User: The target is homoserine dehydrogenase from Acinetobacter.

Target sequence: MAHQHNKKLFFSGATAAALPTVDLFEYNLAGCQILEIEGVFTGTTNFILNDMLQHECAFTESLEKAQAKGIAEPNSSFDVDGWDTAAKITILANTVLGADLKIQDIPRQGISHVTTEHIRDWKKENIIPRLVGFIHIKNQQIQTGVELRLVPANHPFAHLQSSNKCIRVLTKEMGEFVVSGGASAPLATAAAALKDFELMLKTGC

Starting nanobody, numbered sequentially along the chain: QVQLVESGGALVQPGGSLRLSCAASGFTLINPYLRWYRQAPGKEREWVAGMLDVGSYTSYEDSVKGRFTISRDDARNTVYLQMNSLKPEDTAVYYCNVYTLTDYWGQGTQVTVSS

Structure prediction before any mutation:
């Protein structure tokens, strides 16, 4: 039930700075060192890209289909230009890794540049486009972005339905974790690597 | 800025081998997709092989599968096409392509397979 998650999110989200993050951060870091967080967060872009692949139609045609089905709002720029994904990456970087990022700091690329020629080529070549948000940690520096990512058909991001989300976390100690699911799937992974979702909600990170 | 320079094209006998190189510079954080295309005289340009930057994923057009191998040397920023068991129908200008946000093309290198 979303109610219980909403209560935990309410403590963290509504009070934002109610709990110290440093103490809980140290507790969670004792478990794993996070190297990469990547995800497909926006169902609207999944629908559009899937529809373009299936029907080899223009971006605008698939966007109009999404709007007609109520999957996309009439003004869909927030989703298709990658702002929604950038916002989620910003939240994750700040709450899980203690970064101090603003959404404007996230380099991003949307999906509106994808052409039917791209789609025909990628389909023949058996590769799948996805809008991916990423956080990579290298030499204690955090690199973030939102990009159109091309993946092979066996990749966890390849076969997502419009309602699916998928998060990949690479840790030093425990390797890779992949969590995927529908709209009700928790943003928190089973792995402590994404920093316990309950901790994020409780600490106001 | 991405710049691509192909080399290695030559005249070779049927059954022979040849290795093409594509020196690349200016790669970005956008996951590049690396490809080889070819264009025979009077024909449309056709895809030959592709490689994703982050994976061991490679793919080939059916007529070259098993004979051609795409590979990469990250230290030299160079993409290769190893072509074995060459046939006269492989005669074409071969182009290197990198997709990031847009397609970048090299100028091509001529491969001629003739006895």
């Amino acid at each position: 039930m979303a109610h219980q998650h909403n209560k935990k999110l309410f403590f963290s989200g509504a009070t934002a700075a109610a709990l110290p993050t440093v103490d809980l951060f140290e507790y969670n870091l004792a478990g794993c060192q996070i190297l990469e967080i990547e995800g497909v967060f926006t169902g609207t872009t999944n629908f559009i890209l899937n529809d373009m692949l299936q029907h080899e139609c223009a971006f605008t045609e698939s966007l109009e289909k999404a709007q007609a089905k109520g999957i996309a709002e009439p003004n869909s720029s927030f989703d298709v230009d990658g702002w929604d994904t950038a916002a989620k990456i910003t939240i994750l970087a700040n709450t899980v890794l203690g970064a101090d990022l603003k959404i404007q700091d996230i380099p991003r690329q949307g999906i509106s540049h994808v052409t039917t020629e791209h789609i025909r080529d990628w389909k023949k070549e058996n590769i799948i486009p996805r809008l991916v948000g990423f956080i990579h940690i290298k030499n204690q520096q955090i690199q973030t972005g939102v990009e159109l990512r091309l993946v092979p058909a066996n990749h966890p991001f390849a076969h997502l339905q419009s309602s699916n989300k998928c998060i990949r976390v690479l840790t030093k100690e425990m390797g890779e974790f992949v969590v995927s699911g529908g709209a009700s799937a928790p943003l928190a992974t089973a792995a402590a690597a994404l920093k316990d979702f309950e901790l994020m909600l409780k600490t106001g990170c | 800025q991405v710049q691509l320079v192909e080399s290695g094209g030559a005249l070779v006998q049927p059954g022979g081998s040849l290795r093409l190189s594509c020196a690349a510079s200016g790669f970005t954080l956008i996951n590049p997709y690396l490809r080889w295309y070819r264009q025979a005289p009077g024909k449309e340009r056709e895809w030959v092989a592709g490689m994703l930057d982050v994976g061991s994923y490679t793919s080939y057009e059916d007529s070259v599968k098993g004979r051609f191998t795409i590979s990469r040397d990250d230290a030299r920023n160079t993409v290769y096409l190893q072509m074995n068991s060459l046939k006269p129908e492989d005669t074409a200008v071969y182009y290197c392509n990198v997709y990031t946000l847009t397609d970048y093309w090299g100028q091509g290198t001529q491969v001629t397979v003739s006895s």

Model: All structures and binding effects discussed here are computed, not measured.

User: In the first trial, do Leu29→Asp and Tyr57→Arg together make the nanobody a weaker binder?

Model: Yes, a far weaker one is predicted, with no reliable pose. Leu29 in CDR1 has no stable target contact, but Tyr57 in CDR2 hydrogen-bonds to the backbone of the target's Glu125 and Asn126 and rests against Ile127 and Pro152. Losing that ring may matter, though the two substitutions cannot be separated. The starting design remains the current lead.

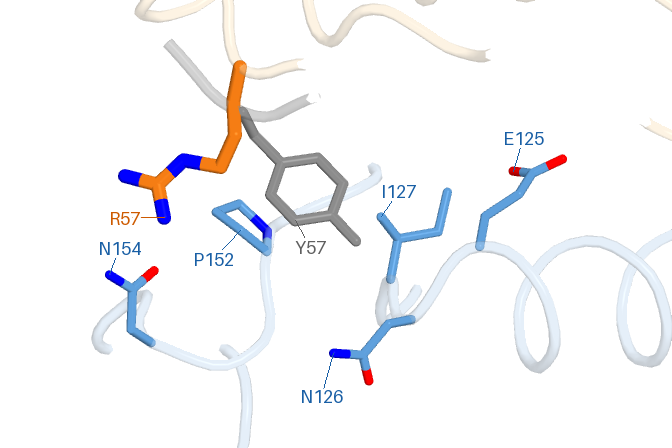
Tyr57→Arg near target Glu125, Asn126, Ile127 and Pro152, with the old side chain gray, the new one orange and target residues blue. Only one of the repeated predictions is pictured each time, with dashes for its possible hydrogen bonds; the description keeps to bonds found in a majority of the models.

User: So if I introduce Arg35→His, does binding go down?

Model: Yes, predicted binding drops sharply, and no dependable pose emerges. Arg35 in CDR1 forms a salt bridge with the target's Glu125. Histidine is shorter and mostly uncharged, so it probably cannot replace that pairing.

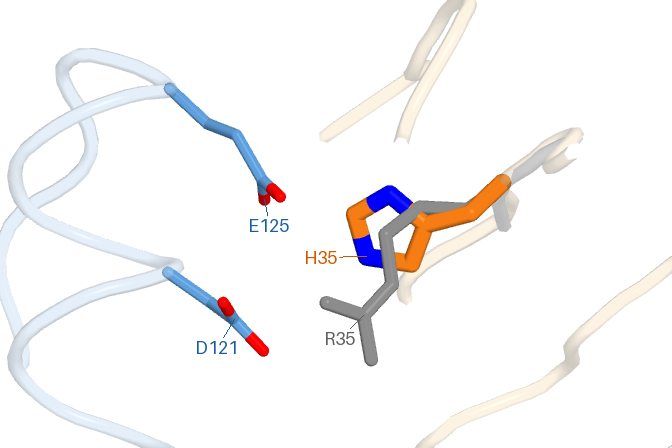
Arg35→His, laid onto the earlier design's pose, near target Asp121 and Glu125.

User: How would Leu101→Gly change the interaction with the target?

Model: It is predicted to strengthen it, and this variant becomes the current lead. Leu101 in CDR3 lies against the target's Gln109, whereas glycine only grazes Gln109 and His113. The contacts do not explain the gain, though glycine may let the loop settle more comfortably.

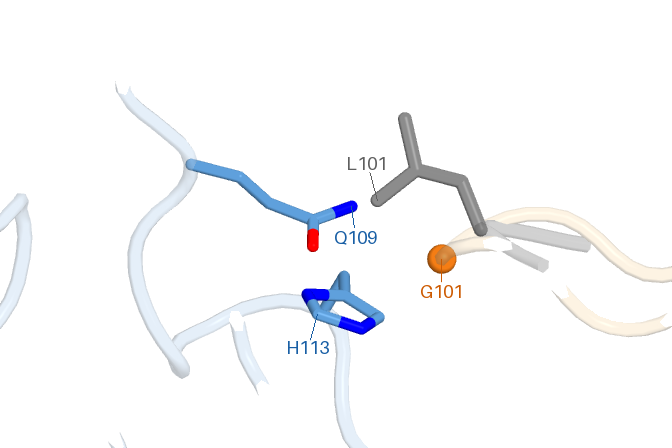
Leu101→Gly beside target Gln109 and His113.

User: Does Tyr99→Trp weaken or strengthen the association?

Model: It strengthens the modelled association and joins Gly101 in the current lead. Tyr99 in CDR3 hydrogen-bonds to the target's His113 and packs against Trp122, Leu148 and Leu150. Tryptophan gives up that bond but keeps the packing, reaches His118 and hydrogen-bonds to the Leu148 backbone. The larger ring probably fills this mostly hydrophobic patch better.

Elsewhere, the binder's Tyr57 and Thr100 backbone gain hydrogen bonds to the target's Asn126 backbone and Gln109, respectively, while binder Val54 leaves target Pro152.

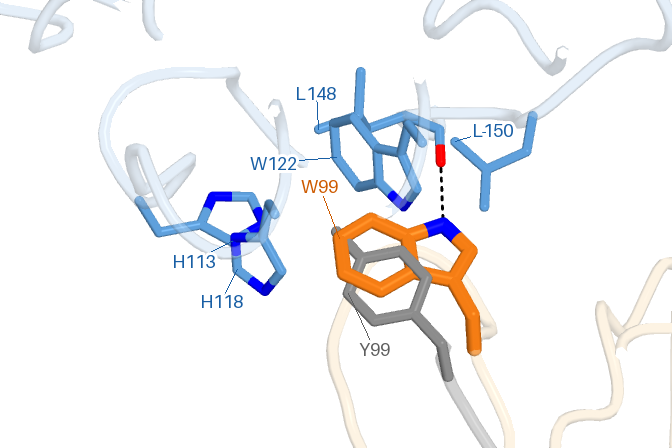
Tyr99→Trp among target His113, His118, Trp122, Leu148 and Leu150.

User: Describe the change in predicted affinity resulting from Tyr57→Ala.

Model: Predicted affinity falls, so Tyr57 stays. Alanine retains neither the hydrogen bonds to the target's Glu125 and Asn126 backbone nor the packing on Ile127 and Pro152. Tyrosine seems to suit this spot by offering both a hydroxyl for exposed backbone and a ring for nonpolar side chains.

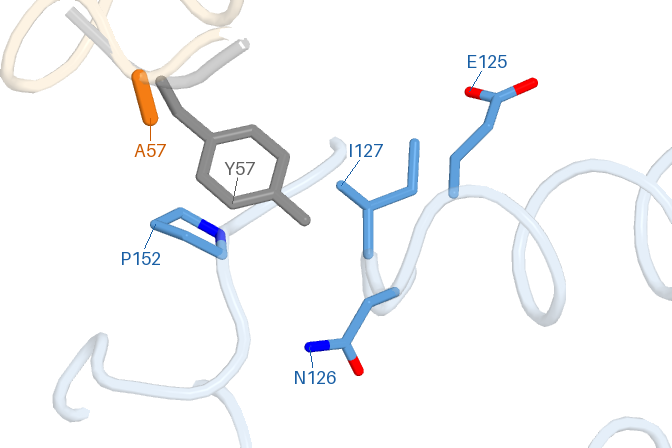
Tyr57→Ala near target Glu125, Asn126, Ile127 and Pro152.

User: Can you tell me whether Tyr33→Gln makes it a weaker binder?

Model: Yes, much weaker in the prediction. Tyr33 in CDR1 hydrogen-bonds to the target's Glu125 and packs against Glu125, Ile127 and Leu150. Glutamine keeps only the Leu150 contact, suggesting that a flexible amide is a poor stand-in for a ring spanning all three.

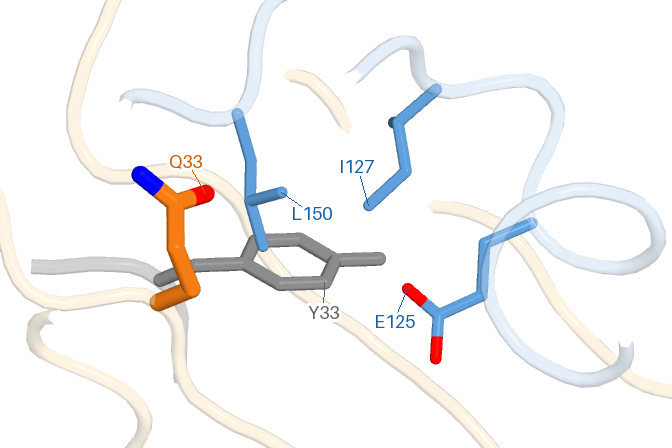
Tyr33→Gln facing target Glu125, Ile127 and Leu150.

User: If I introduce Arg35→Ser with Leu52→Phe, does binding go down?

Model: Yes, it is expected to drop steeply. Serine loses the salt bridge to the target's Glu125. In CDR2, phenylalanine keeps leucine's contacts with the target's Leu150, Val151 and Pro152 and adds Ile127. However, the pose shifts: the binder's Trp47 leaves target Lys124, and its Tyr57 loses target Asn126 and Ile127. The missing salt bridge is a likely cause, given the histidine result, but phenylalanine may contribute.

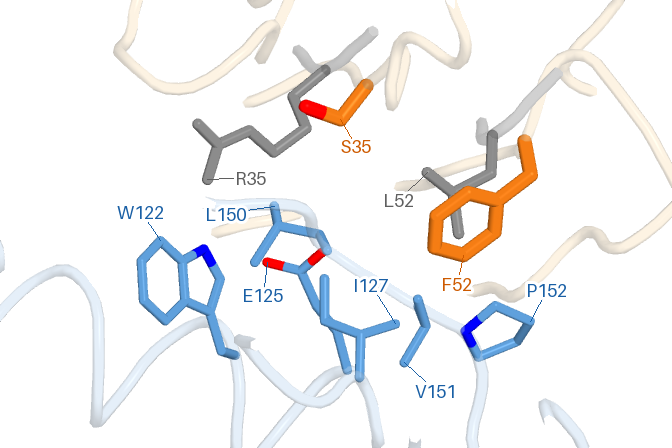
Arg35→Ser and Leu52→Phe near target Glu125, Ile127, Leu150, Val151 and Pro152.

User: How would Thr100→Phe with Asp103→Trp change the interaction?

Model: The pair is predicted to weaken it greatly, leaving no trustworthy pose. In the current lead, these CDR3 residues make polar contacts: the Thr100 backbone hydrogen-bonds to the target's Gln109, and Asp103 to its His118. Two bulky aromatics may disrupt that arrangement, but neither can be blamed individually.

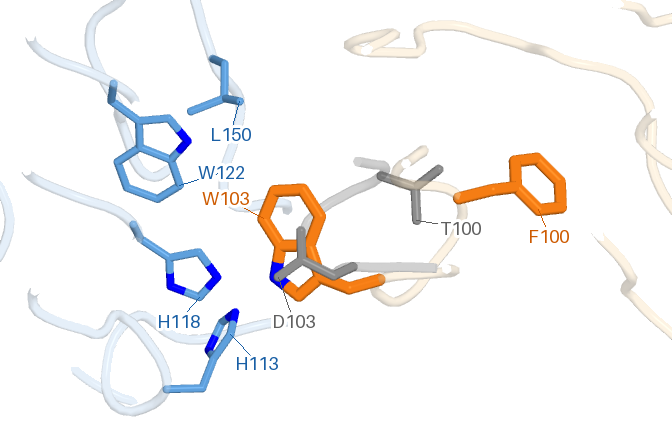
Thr100→Phe and Asp103→Trp, laid onto the earlier design's pose, near target His113, His118, Trp122 and Leu150.

User: Does Leu52→Arg weaken or strengthen the association?

Model: It weakens the predicted association. Leucine sits on the target's Leu150, Val151 and Pro152, while arginine lies against the target's Arg149 instead. Exchanging nonpolar packing for two neighboring positive charges is probably unfavorable. The binder's framework also loses contacts, Tyr37 with target Asp121 and Trp47 with target Lys124.

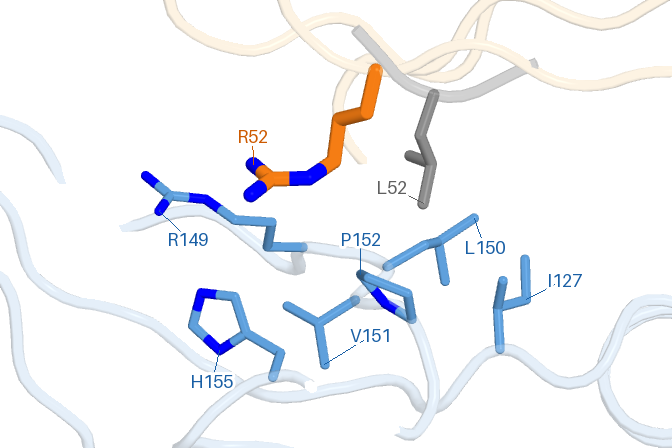
Leu52→Arg near target Arg149, Leu150, Val151 and Pro152.

User: Describe the change in predicted affinity from Tyr33→Leu with Leu52→Ala.

Model: Predicted affinity falls. Leu33 holds on to the target's Leu150 but loses Glu125 and Ile127, and Ala52 makes no lasting contact. Binder Tyr37 also leaves target Asp121. New packing by the binder's Asn31 and Arg35, on target Arg149 and Glu125 respectively, apparently cannot compensate. Both substitutions thin the interface, so either could be responsible.

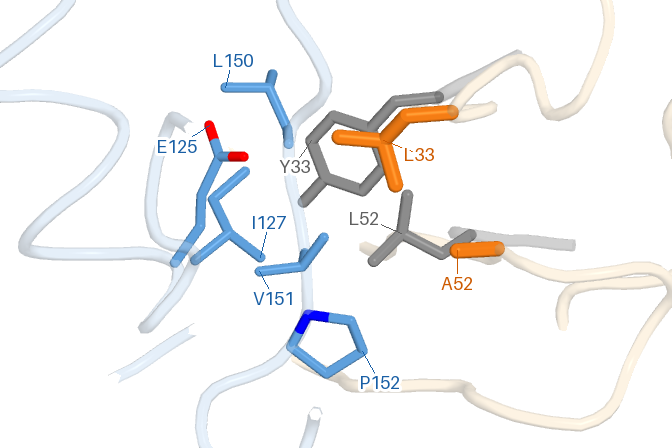
Tyr33→Leu and Leu52→Ala near target Glu125, Ile127, Leu150, Val151 and Pro152.

User: I wonder whether Leu52→Arg with Gly101→Thr gives a weaker binder.

Model: Yes, far weaker by prediction, with no pose to rely on. In the current lead, Leu52 covers the target's Leu150 to Pro152, and the Gly101 backbone hydrogen-bonds to its His113. Arg52 alone does less harm, so threonine seems to add to the damage, perhaps by restricting a loop that benefits from glycine's freedom.

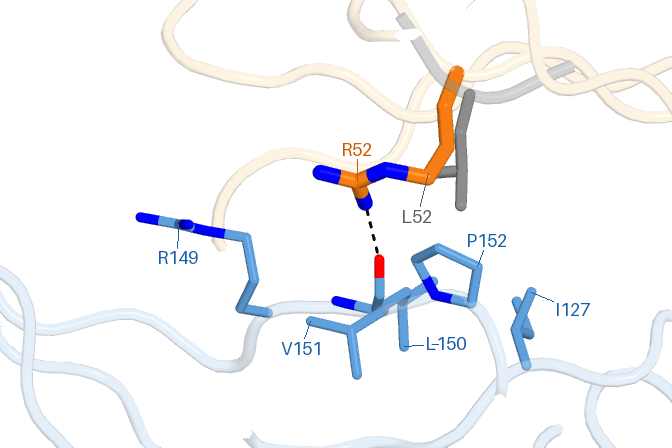
Leu52→Arg near target Ile127, Arg149, Leu150, Val151 and Pro152.

User: So if I introduce Trp99→Thr, does binding go down?

Model: Yes, computed binding drops a long way. Threonine makes no stable contact where tryptophan touches the target's His118, Trp122, Leu148 and Leu150 and bonds to the Leu148 backbone. Binder Tyr37 loses target Asp121 too. With tryptophan ahead of tyrosine and threonine well behind tryptophan, this site appears to reward a large aromatic.

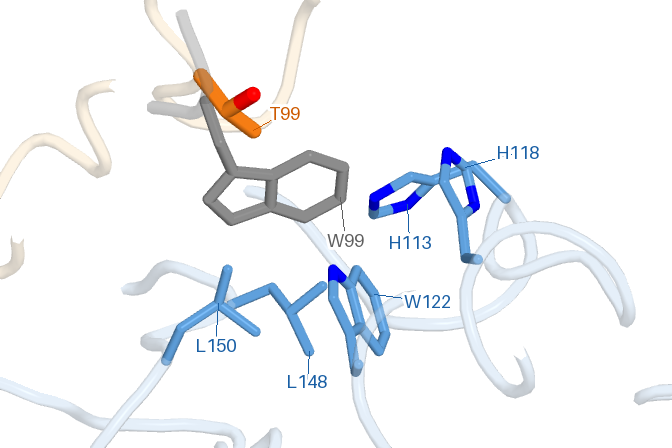
Trp99→Thr among target His118, Trp122, Leu148 and Leu150.

User: How would Leu34→Met with Thr100→Lys change the interaction?

Model: It likely wouldn't change the predicted strength, so the current lead stands. Neither leucine nor methionine at CDR1 position 34 engages the target. Lys100 loses threonine's backbone bond to the target's Gln109 and only brushes its Glu147, which suggests that this bond is dispensable.

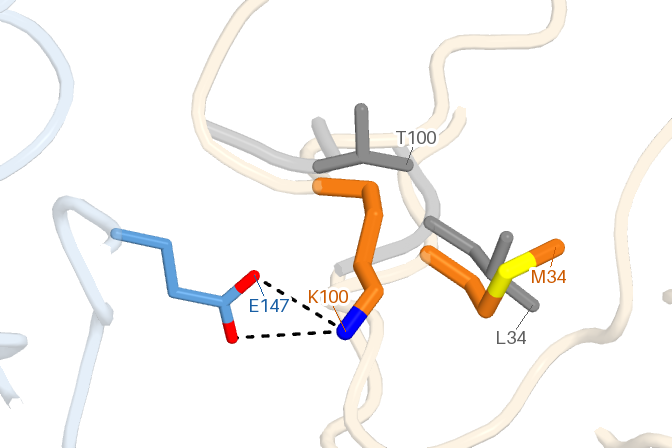
Leu34→Met and Thr100→Lys, with target Glu147.

User: Does Thr102→Leu weaken or strengthen the association?

Model: Neither, according to the prediction, and it is not carried forward. Thr102 in CDR3 scarcely reaches the target's His113, while leucine packs against it, and binder Asn31 gains contact with target Arg149. Extra contact evidently need not bring a predicted gain.

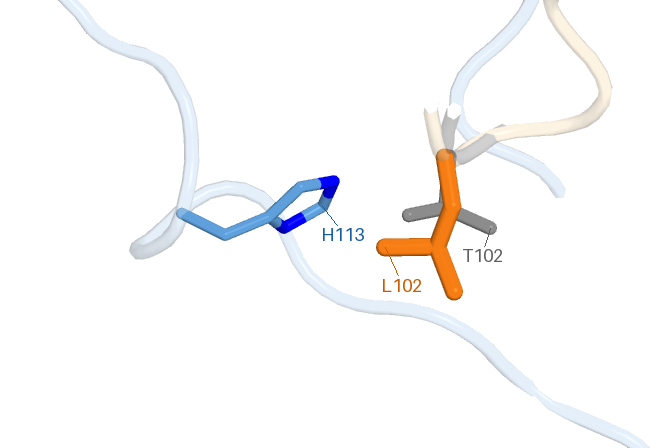
Thr102→Leu beside target His113.

User: Describe the change in predicted affinity from Gly55→Tyr with Ser59→Val.

Model: Predicted affinity rises, and both CDR2 substitutions enter the current lead. Gly55 has no regular contact, whereas tyrosine lies against the target's Val151, Pro152 and His155. Val59 packs on the target's Glu125, which serine hardly touches. Binder Leu52 gives up target Pro152. Covering more surface probably helps, although the credit cannot be divided between the two.

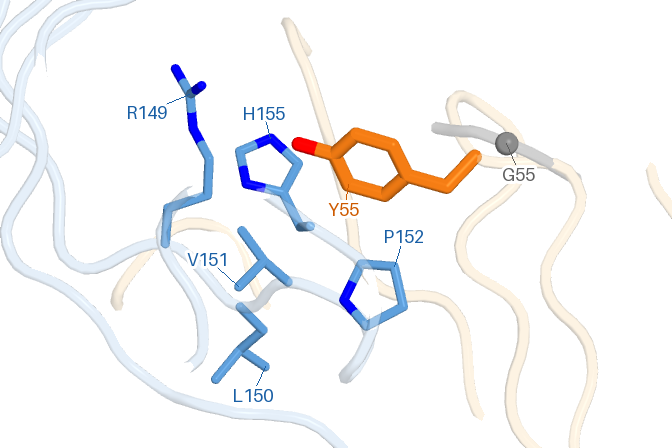
Gly55→Tyr near target Val151, Pro152 and His155.

User: Might Tyr33→Gln with Thr100→Tyr make it a weaker binder?

Model: Yes, the expected loss is large. This time Gln33 keeps a hydrogen bond to the target's Glu125 and touches Leu150, but lacks the ring's packing on Glu125 and Ile127. Tyr100 loses the backbone bond to target Gln109 and just skims that residue. Binder Trp47 and Leu52 gain contacts, to no avail. Gln33 alone is also very costly in the earlier trial, so a hydrogen bond probably cannot replace the ring, though Tyr100 may share the blame.

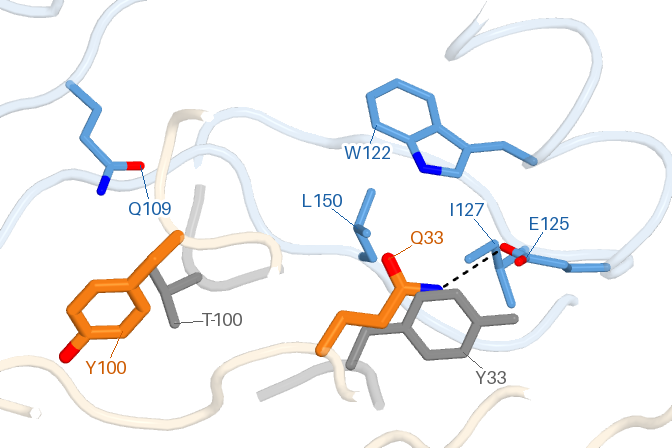
Tyr33→Gln and Thr100→Tyr near target Gln109, Glu125, Ile127 and Leu150.

User: If I introduce Leu52→Trp, does binding go down?

Model: Yes, predicted binding drops. In the current lead, Leu52 packs only on the target's Val151. Tryptophan also reaches Ile127, Leu150 and Pro152, but the binder's Tyr55 loses its contact with target Val151. The large ring may be competing with its neighbor for the same surface.

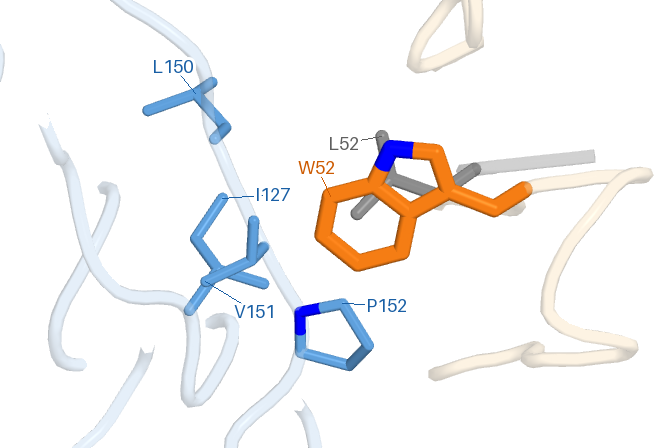
Leu52→Trp against target Ile127, Leu150, Val151 and Pro152.

User: How would Ile30→Trp change the interaction?

Model: It likely wouldn't change predicted binding, so Ile30 stays. This CDR1 residue already rests on the target's Phe134 and His136. Tryptophan keeps both contacts and adds a hydrogen bond to His136, with no evident benefit, so the spot seems to tolerate either hydrophobic side chain.

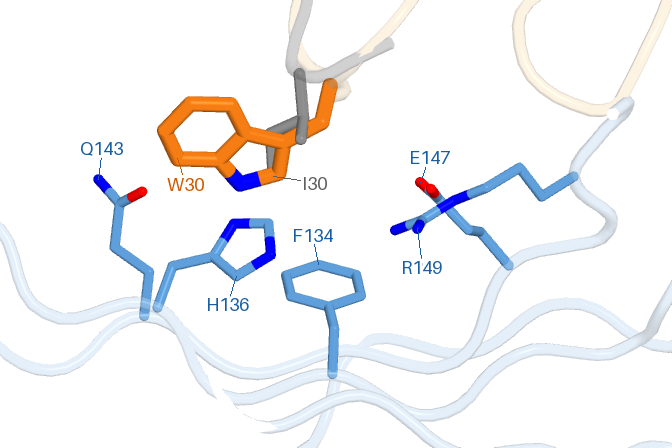
Ile30→Trp near target Phe134 and His136.

User: Which design is best overall, and what does this target want from a binder?

Model: The best carries Gly55→Tyr, Ser59→Val, Tyr99→Trp and Leu101→Gly. It is predicted to bind far better than the starting design, with a confidently modelled interface.

Its sequence is: QVQLVESGGALVQPGGSLRLSCAASGFTLINPYLRWYRQAPGKEREWVAGMLDVYSYTVYEDSVKGRFTISRDDARNTVYLQMNSLKPEDTAVYYCNVWTGTDYWGQGTQVTVSS

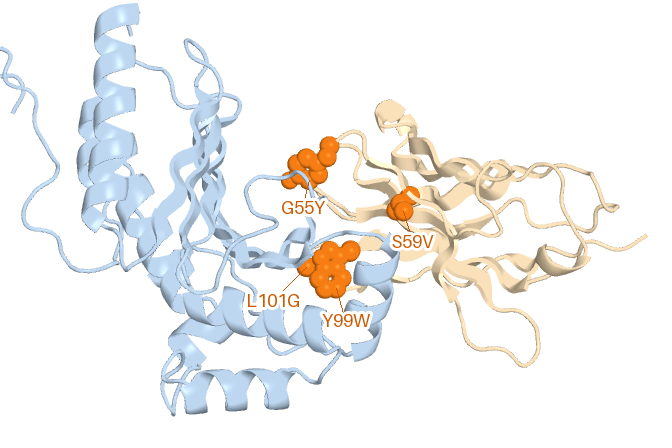
The whole final complex, with the target pale blue, the binder pale orange and the side chains that differ from the start as orange spheres.

The predictions favor a binder that surrounds the target's Glu125, with Arg35 supplying a salt bridge, Tyr33 a ring and a hydrogen bond, and Tyr57 bonds to the nearby backbone. They also favor a large aromatic at binder position 99, preferably tryptophan, against the target's His118, Trp122, Leu148 and Leu150, with glycine close by at binder position 101.

Around the target's Val151 and Pro152, they favor a medium-sized hydrophobic residue, Leu52, alongside Tyr55, which comes paired with Val59. The binder's Tyr37, Trp47 and Asp103 add modelled support at target Asp121, Lys124 and His118, respectively, though none is tested alone. Binder positions 30 and 102 appear more forgiving.

The changes to avoid, on these predictions, are removing the positive charge at binder position 35, stripping the rings from positions 33, 57 or 99, placing arginine or tryptophan at 52, and adding bulky aromatics at 100 and 103 together.